Side-chain substitutions in a minibinder against a glutaredoxin family protein

The most distinctive residue of this site is a tryptophan in a loop of the target, whose broad aromatic face is open to a binding partner. The target is a glutaredoxin family protein from an Actinomycetes bacterium, and the sequence used may be one domain of it. Glutaredoxins are small proteins that typically use cysteine chemistry to exchange thiols and disulfides. The structures and outcomes described here are all computed, not measured, and may be mistaken.

Target sequence: MRAVNDLPASRVQLIGKPECHLCDEAREVVQMVCDEMNVAFLERSILDDPDLYDEYWERIPVVLVDERVLEFWRINPERLRGALS

Starting binder, a minibinder of 93 residues: QSREFTILIEDDDGNTYTLMILVEEEGDEYFAQARLLYKDKKKKYIPADFELEFDEDLNIIDESVDDLTGEGEFPSGLSIEDLIAMIDLAVQQ

The tryptophan is Trp73 of the target. Beside it lie Phe72 and the basic residues Arg74 and Arg79. A second aromatic patch, Tyr53 and Trp57, sits on a helix with the acidic Asp54 and Glu58, and His21 marks a further edge. In the starting model, binder strands 2 and 3 cover Trp73 with Met20, Gln33 and Arg35, while Leu37, Lys39 and Lys44 reach Trp57. Glu4, Glu24 and Glu51 pair with target arginines, and Asp66 rests against His21. Each mutant below is compared with the template, the best design so far.

1. The first mutant carries one substitution, Met20Trp, in strand 2 of the binder. It comes out level with the template in the prediction, and the template is kept. Met20 packs against the target's Trp73; Trp20 spreads over Glu58, Arg59 and Phe72 as well. Elsewhere, Gln33 loses its hydrogen bond to the backbone of Arg74, while Lys44 and Asp66 gain hydrogen bonds to Tyr53 and His21. The wider aromatic contact is probably offset by what shifts around it.

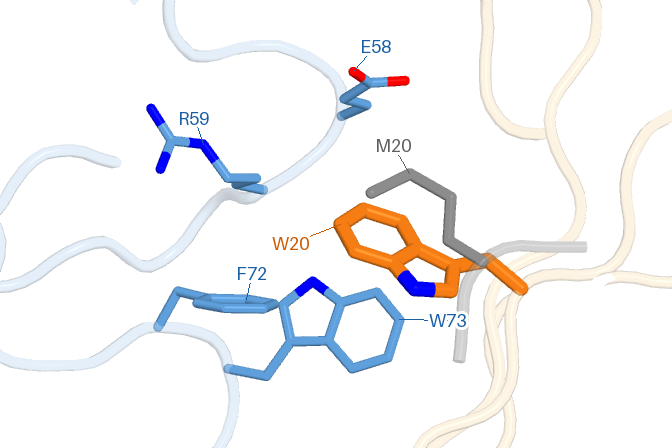
Met20Trp on the binder, with the old side chain in gray, the new one in orange, and the target's Glu58, Arg59, Phe72 and Trp73 in blue. Only one of the repeated predictions is pictured each time, with dashes for its possible hydrogen bonds; a bond that most other predictions lack is treated as absent in the text.

2. The second mutant combines Met20Arg with Asp66Glu, the latter in strand 5. By the model it is less likely to bind than the template, which stays. Met20 lies on Trp73 and Asp66 on His21, at separate parts of the site. The model does not place either new side chain dependably. Arginine brings charge to a nonpolar contact, and glutamate is longer than aspartate; either change could contribute, and the pair cannot be separated here.

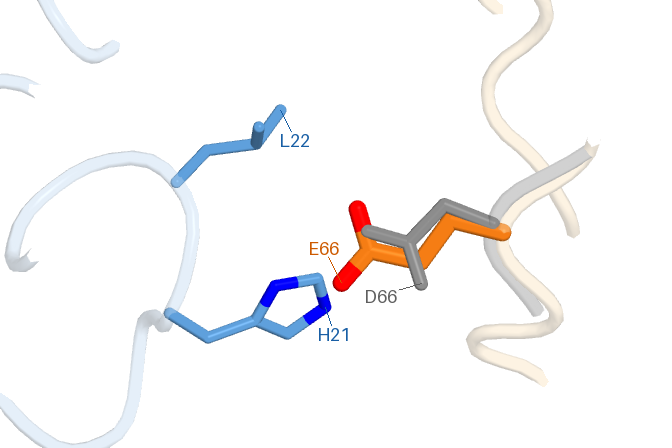
Asp66Glu laid onto the pose of the earlier design, with the target's His21 and Leu22.

3. Met20Gln and Glu51Ala are made together in the next mutant. It falls far behind in the prediction, leaving the template unchanged. The first substitution replaces the nonpolar partner of Trp73 with a polar one; the second removes the acid that forms a salt bridge with Arg74 of the target. Both losses plausibly weaken the modelled interface, but their shares are unknown, and the new contacts cannot be read with confidence.

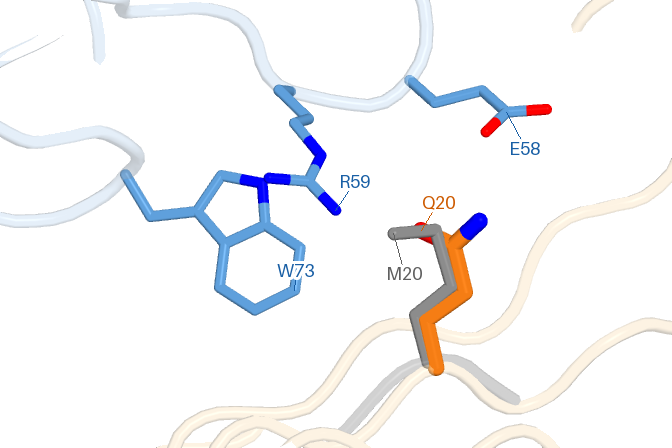
Met20Gln laid onto the pose of the earlier design, with the target's Glu58, Arg59 and Trp73.

4. This mutant pairs Arg35Thr, in strand 3, with Tyr38Leu, in the loop that follows. It is far less likely to bind, by the model, and the template stands. Arg35 packs on Trp73 and its side chain hydrogen-bonds to the backbone of Glu58 and Ile60 on the target, whereas Tyr38 only grazes Trp57. Threonine is probably too short to replace the arginine's reach, although the effect of the tyrosine change is not isolated.

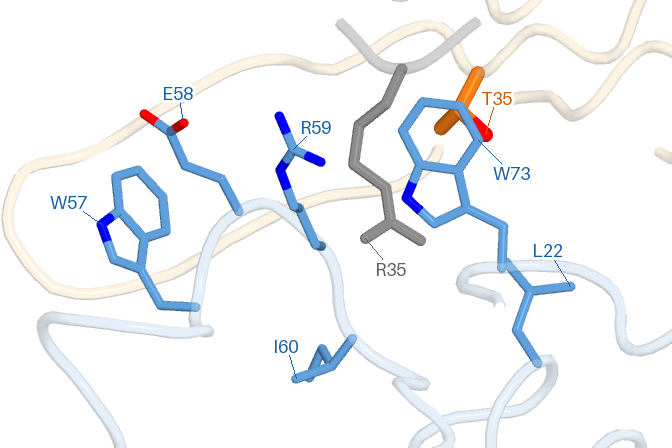
Arg35Thr on the binder, with the target's Leu22, Trp57, Glu58, Arg59, Ile60 and Trp73.

5. Leu37Lys is the only substitution in the fifth mutant. The prediction puts it far behind the template, which is retained. Leu37, in strand 3, lies against Trp57 and Glu58 of the target. A lysine might seem suited to the nearby glutamate, but the result suggests that a nonpolar side chain matters more at this position. The pose of the lysine itself is uncertain.

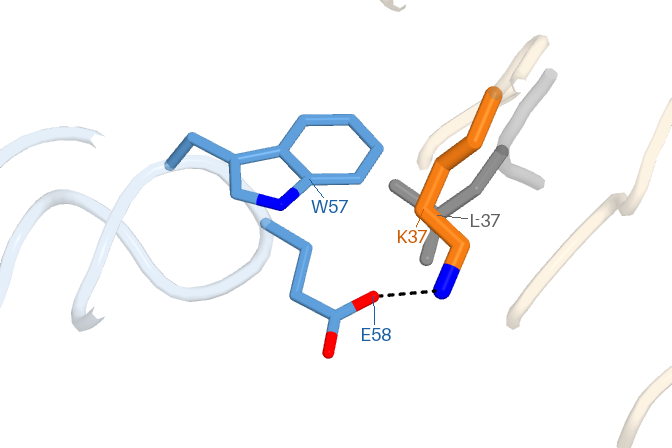
Leu37Lys on the binder, with the target's Trp57 and Glu58.

6. Two residues further on, in the loop, the next mutant has Lys39Leu. It comes out behind, and the template does not change. Lys39 packs on the same Trp57. Leucine keeps nonpolar bulk but gives up the positive charge, so the charge probably helps here. No trustworthy contact is available for the leucine to test that idea.

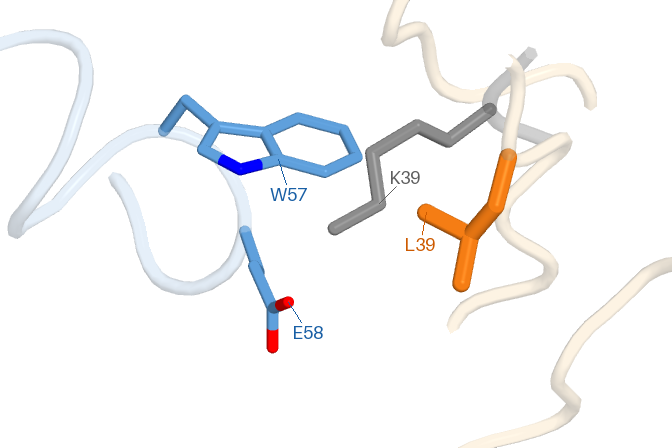
Lys39Leu on the binder, with the target's Trp57 and Glu58.

7. Met20Gln returns in this mutant, now together with Lys39Arg. The double mutant is far less likely to bind, by the model, and is not carried forward. Met20 covers Trp73 and Lys39 covers Trp57 in the template. Lys39Arg conserves charge, so the polar glutamine beside Trp73 is a reasonable suspect, but no mutant tests either substitution alone. The new contacts remain unclear.

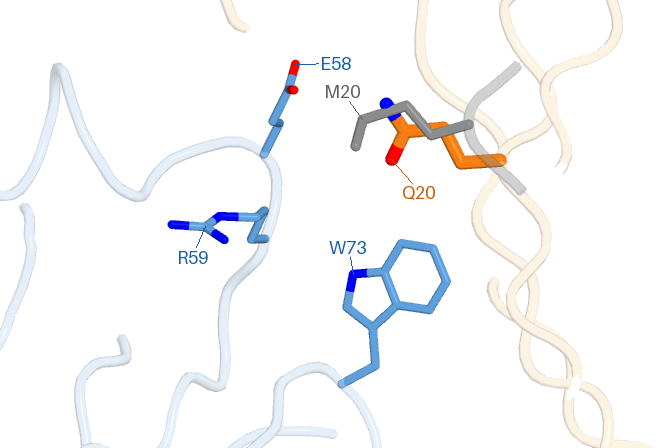
Met20Gln on the binder, with the target's Glu58, Arg59 and Trp73.

8. The substitution here is Ala34Ile, in strand 3. Far behind is again where the prediction places the mutant, so the template remains. Ala34 makes only marginal contact with Trp73 on the target. Adding a branched side chain might be expected to enlarge that contact; instead, the extra bulk is probably poorly accommodated. The model offers no reliable view of how the isoleucine sits.

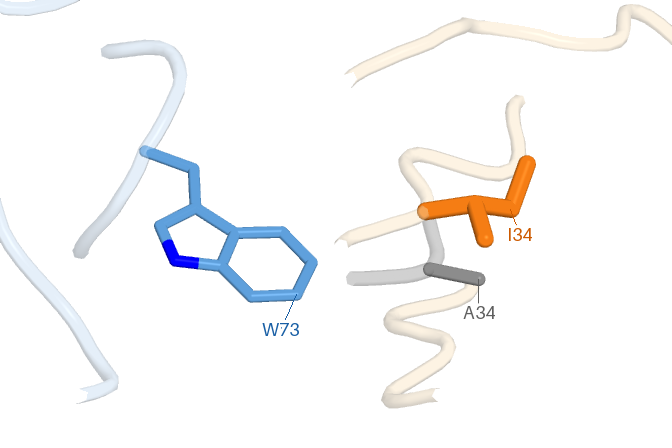
Ala34Ile on the binder, with the target's Trp73.

9. Asp66Ala trims a strand 5 side chain to a methyl group. The mutant comes out behind the template in the prediction and is set aside. Asp66 packs on His21 of the target. Alanine has neither the charge nor the polar atoms of aspartate, and losing them is a likely reason for the poorer result, though the new pose is too uncertain to show what replaces the contact.

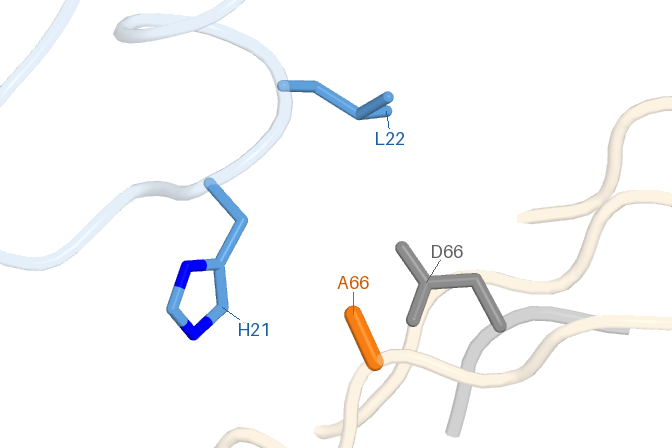
Asp66Ala on the binder, with the target's His21 and Leu22.

10. In the tenth mutant the loop residue Lys44 becomes leucine: Lys44Leu. By the model it is less likely to bind, and the template holds its place. Lys44 packs on the target's Tyr53 and Trp57. As leucine is also able to make nonpolar contact, the loss of positive charge on a face that includes acidic residues is the plainer explanation. The leucine's own contacts are not resolved.

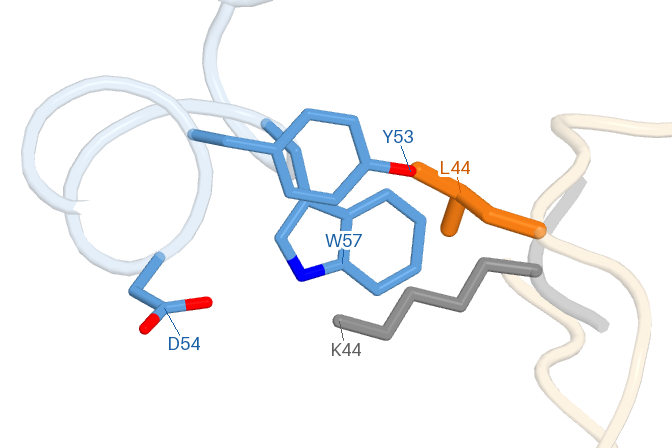
Lys44Leu laid onto the pose of the earlier design, with the target's Tyr53, Asp54 and Trp57.

11. Ala34Leu and Tyr38Phe are introduced together. The prediction leaves this mutant far behind, and the template is unaltered. Ala34 is at the margin of Trp73, and Tyr38 at the margin of Trp57. Like isoleucine in the eighth mutant, leucine adds bulk at position 34, which may again be the difficulty. Tyr38Phe removes only a hydroxyl group, but its contribution cannot be excluded.

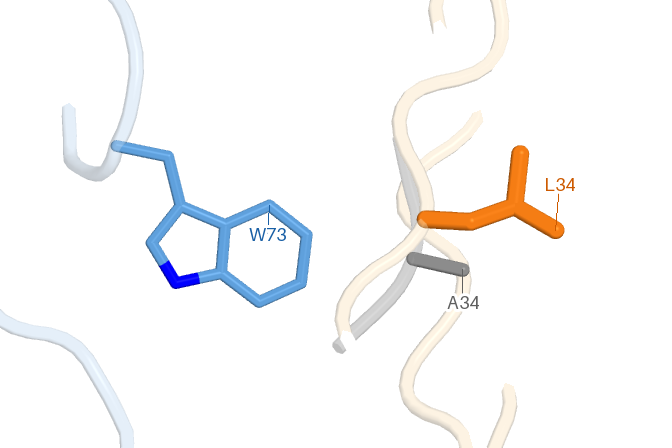
Ala34Leu on the binder, with the target's Trp73.

12. Glu51Gln, in strand 4, is tested alone. It comes out level with the template, which is kept. Glu51 packs on Arg74 of the target and forms a salt bridge with it. Gln51 has no charge to do so and makes only slight contact with the target's Leu22 and Glu25. The salt bridge therefore seems to add little on balance, perhaps because losing it also takes a negative charge away from the neighbourhood of Glu25.

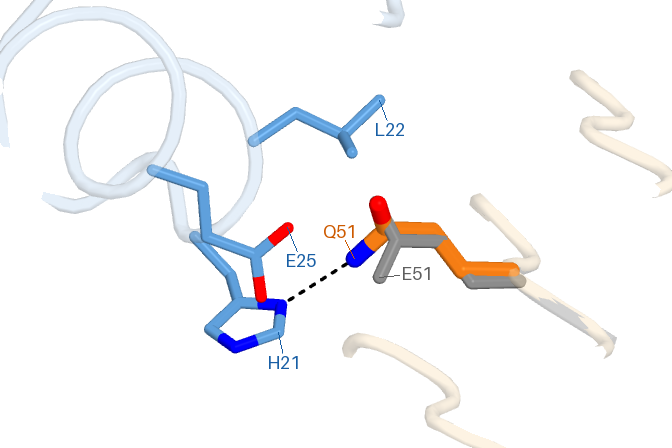
Glu51Gln, with the old binder laid onto the new pose, and the target's His21, Leu22 and Glu25.

13. The next mutant joins Met20Arg to Glu51Tyr. It is far less likely to bind, by the model, so the template stays the same. The first substitution sets a charged side chain where Met20 packs on Trp73; the second replaces the acid paired with Arg74 by a large aromatic residue. The arginine may be the more costly, given the nonpolar contact it displaces, but the two are not separated and neither is placed with confidence.

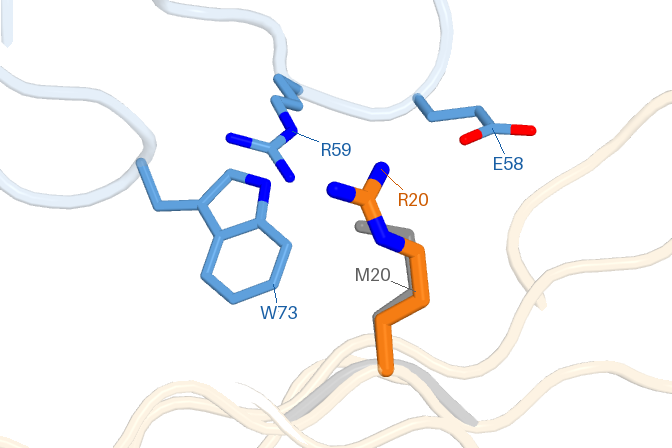
Met20Arg laid onto the pose of the earlier design, with the target's Glu58, Arg59 and Trp73.

14. Lys44Arg changes one basic side chain for another in the loop. The mutant comes out ahead in the prediction and becomes the new template. Arg44 keeps the packing on the target's Tyr53 and Trp57 and adds a salt bridge with Asp54, which Lys44 does not form. That added charge pair is a likely source of the gain, and it agrees with the poorer result for the uncharged leucine.

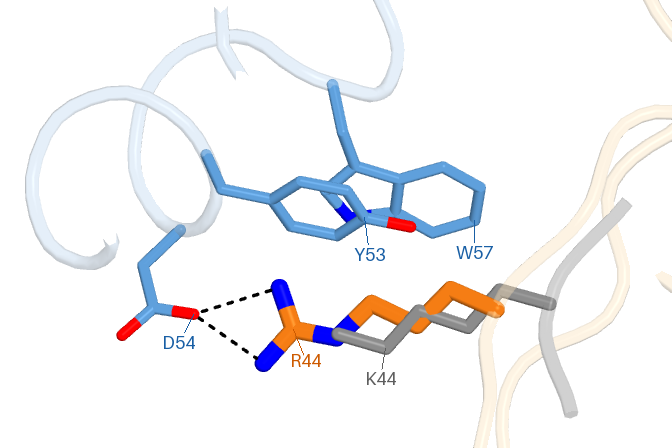
Lys44Arg on the binder, with the target's Tyr53, Asp54 and Trp57.

15. Built on Arg44, this mutant has Gln33Val in strand 3. It is more likely to bind, by the model, and replaces the template. Gln33 packs on Trp73 and hydrogen-bonds to the backbone of Arg74; Val33 gives up that bond but packs on Leu22, Trp73 and Arg74 of the target. Around it, the binder's Glu24 and Glu26 now pair with Arg74 and Phe31 packs on it, while Glu51 releases it and the binder's Leu22 leaves Phe72. A nonpolar residue probably suits this ground better than an amide.

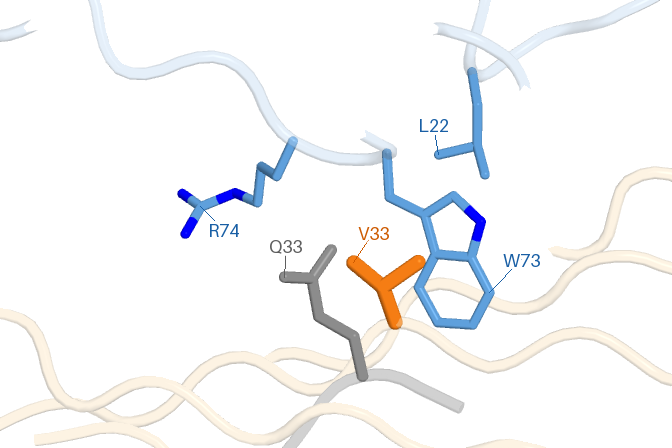
Gln33Val on the binder, with the target's Leu22, Trp73 and Arg74.

16. Glu51His and Glu71Trp, both on the binder, form the next mutant. It drops far behind, and the Val33 design remains the template. There, Glu51 packs on the target's Leu22 with Glu25 close by, and the binder's Glu71 forms a salt bridge with Lys17. His51 scarcely meets Glu25; Trp71 packs on Lys17 and hydrogen-bonds to Tyr53, but the salt bridge is gone, as is Phe31's packing on Arg74. Losing the charge pair may matter, though these contacts do not fully account for so large a drop.

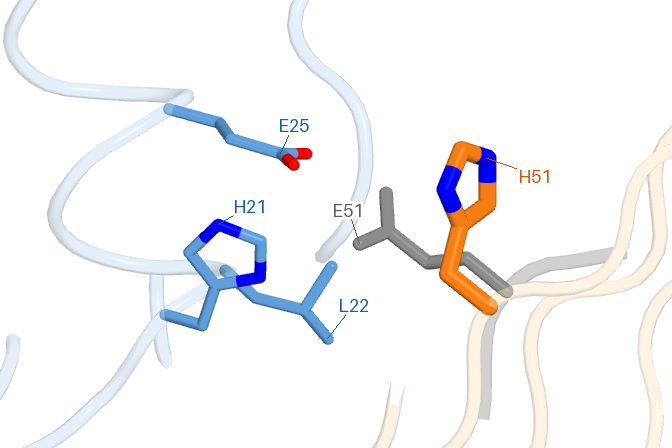
Glu51His on the binder, with the target's His21, Leu22 and Glu25.

17. Two binder leucines become glutamine in this mutant, Leu22Gln in strand 2 and Leu78Gln in a loop. It comes out ahead of the template in the prediction, and both substitutions are carried forward. Residue 22 packs on Trp73 before and after, while residue 78 has no steady contact with the target in either form. The contacts therefore do not explain the gain, and it cannot be assigned to either glutamine.

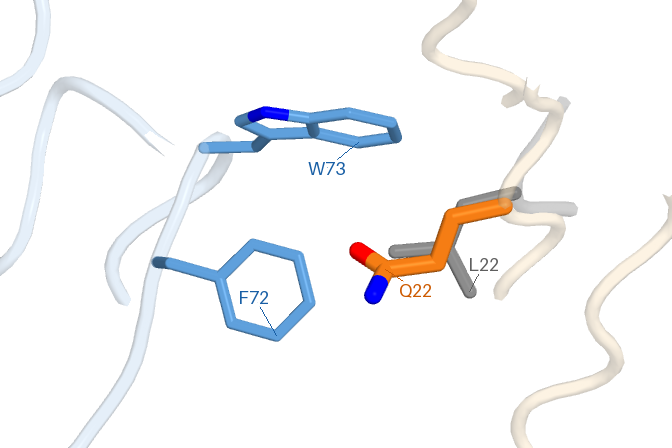
Leu22Gln on the binder, with the target's Phe72 and Trp73.

18. Ser2Lys, near the start of the binder, is combined with Glu29Arg in strand 3. The mutant is more likely to bind, by the model, and becomes the template. Ser2 has no steady contact, whereas Lys2 packs on the target's Glu71, forms a salt bridge with it and hydrogen-bonds to the backbone of Phe72 and Arg74, despite the like charge of Arg79 nearby. Gln22 also gains packing on Phe72. Residue 29 stays clear of the target throughout. The new charge pair is a plausible help, but the share of Glu29Arg is untested.

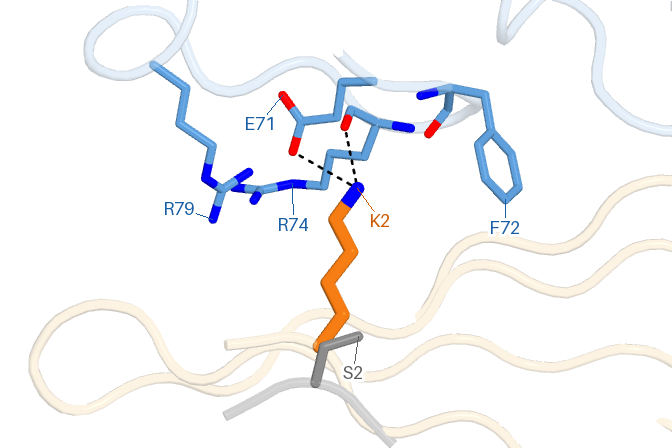
Ser2Lys on the binder, with the target's Glu71, Phe72, Arg74 and Arg79.

19. The last mutant brings together Tyr45Glu, in the loop, and Asp66Tyr, in strand 5. It comes out behind in the prediction and is not adopted. Residue 45 is at the fringe of Trp57 in both forms. Asp66 packs on His21 and hydrogen-bonds to its backbone; Tyr66 still packs there and hydrogen-bonds to His21, while Arg35 loses its packing on Ile60. Tyrosine is larger and lacks aspartate's charge, which may be unfavourable, but the two substitutions are not separated.

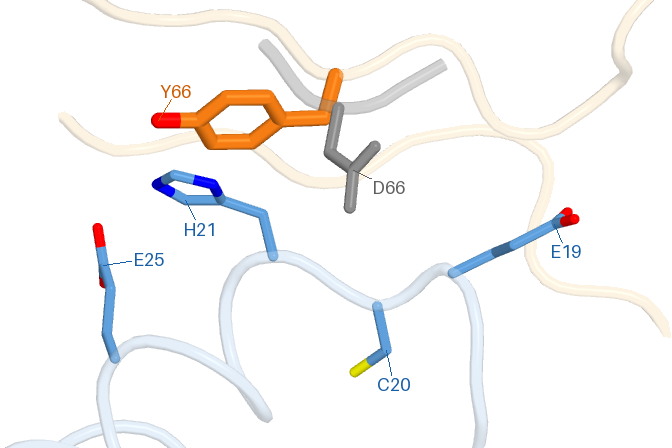
Asp66Tyr on the binder, with the target's Glu19, Cys20, His21 and Glu25.

The best design overall is thus the eighteenth mutant, which carries Ser2Lys, Leu22Gln, Glu29Arg, Gln33Val, Lys44Arg and Leu78Gln. It comes out far ahead of the starting design in the prediction, with a confidently modelled interface.

Final binder: QKREFTILIEDDDGNTYTLMIQVEEEGDRYFAVARLLYKDKKKRYIPADFELEFDEDLNIIDESVDDLTGEGEFPSGQSIEDLIAMIDLAVQQ

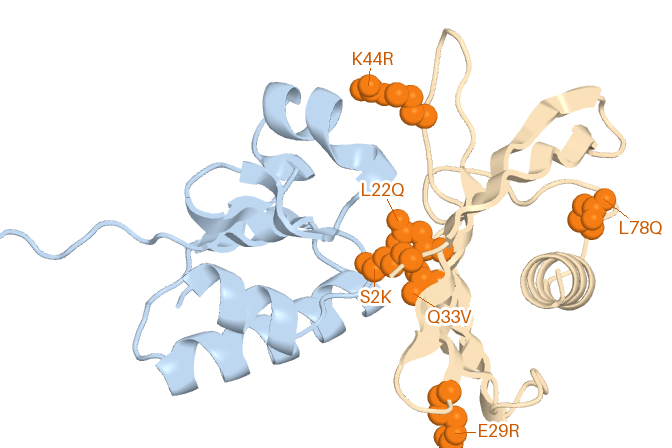
The whole final complex, with the target in pale blue, the binder in pale orange, and the side chains that differ from the start as orange spheres.

What this target wants from a binder, as far as the predictions favor anything, is nonpolar cover over its tryptophans with charge placed around them. Over Trp73, position 33 favors valine over glutamine. Position 20 accepts methionine or tryptophan about equally; arginine and glutamine appear there only in losing pairs, so the case against them is suggestive. Position 34 is best left small, since isoleucine alone falls far behind and leucine does so in a pair. Arg35 is worth keeping for its reach to the backbone of Glu58 and Ile60, although its only replacement was tested alongside another change.

Over Trp57, position 37 calls for a nonpolar side chain such as leucine, not lysine. Positions 39 and 44 favor a basic one over leucine, and at 44 arginine surpasses lysine, with Asp54 within its reach. Near His21, aspartate at position 66 is preferred to alanine, and glutamate and tyrosine also fare worse in combinations.

At the edges, acids at positions 24 and 26 face Arg74, and a lysine at position 2 meets the target's Glu71, with its benefit still shared with Glu29Arg. Position 51 tolerates glutamine in place of glutamate, so a salt bridge there is not essential; alanine, tyrosine and histidine occur only in mutants that fall far behind, each with a second change. The gain that accompanies glutamine at positions 22 and 78 remains unexplained. The main things to avoid are a charge in place of Leu37, added bulk at position 34, and the loss of positive charge beside Tyr53 and Trp57.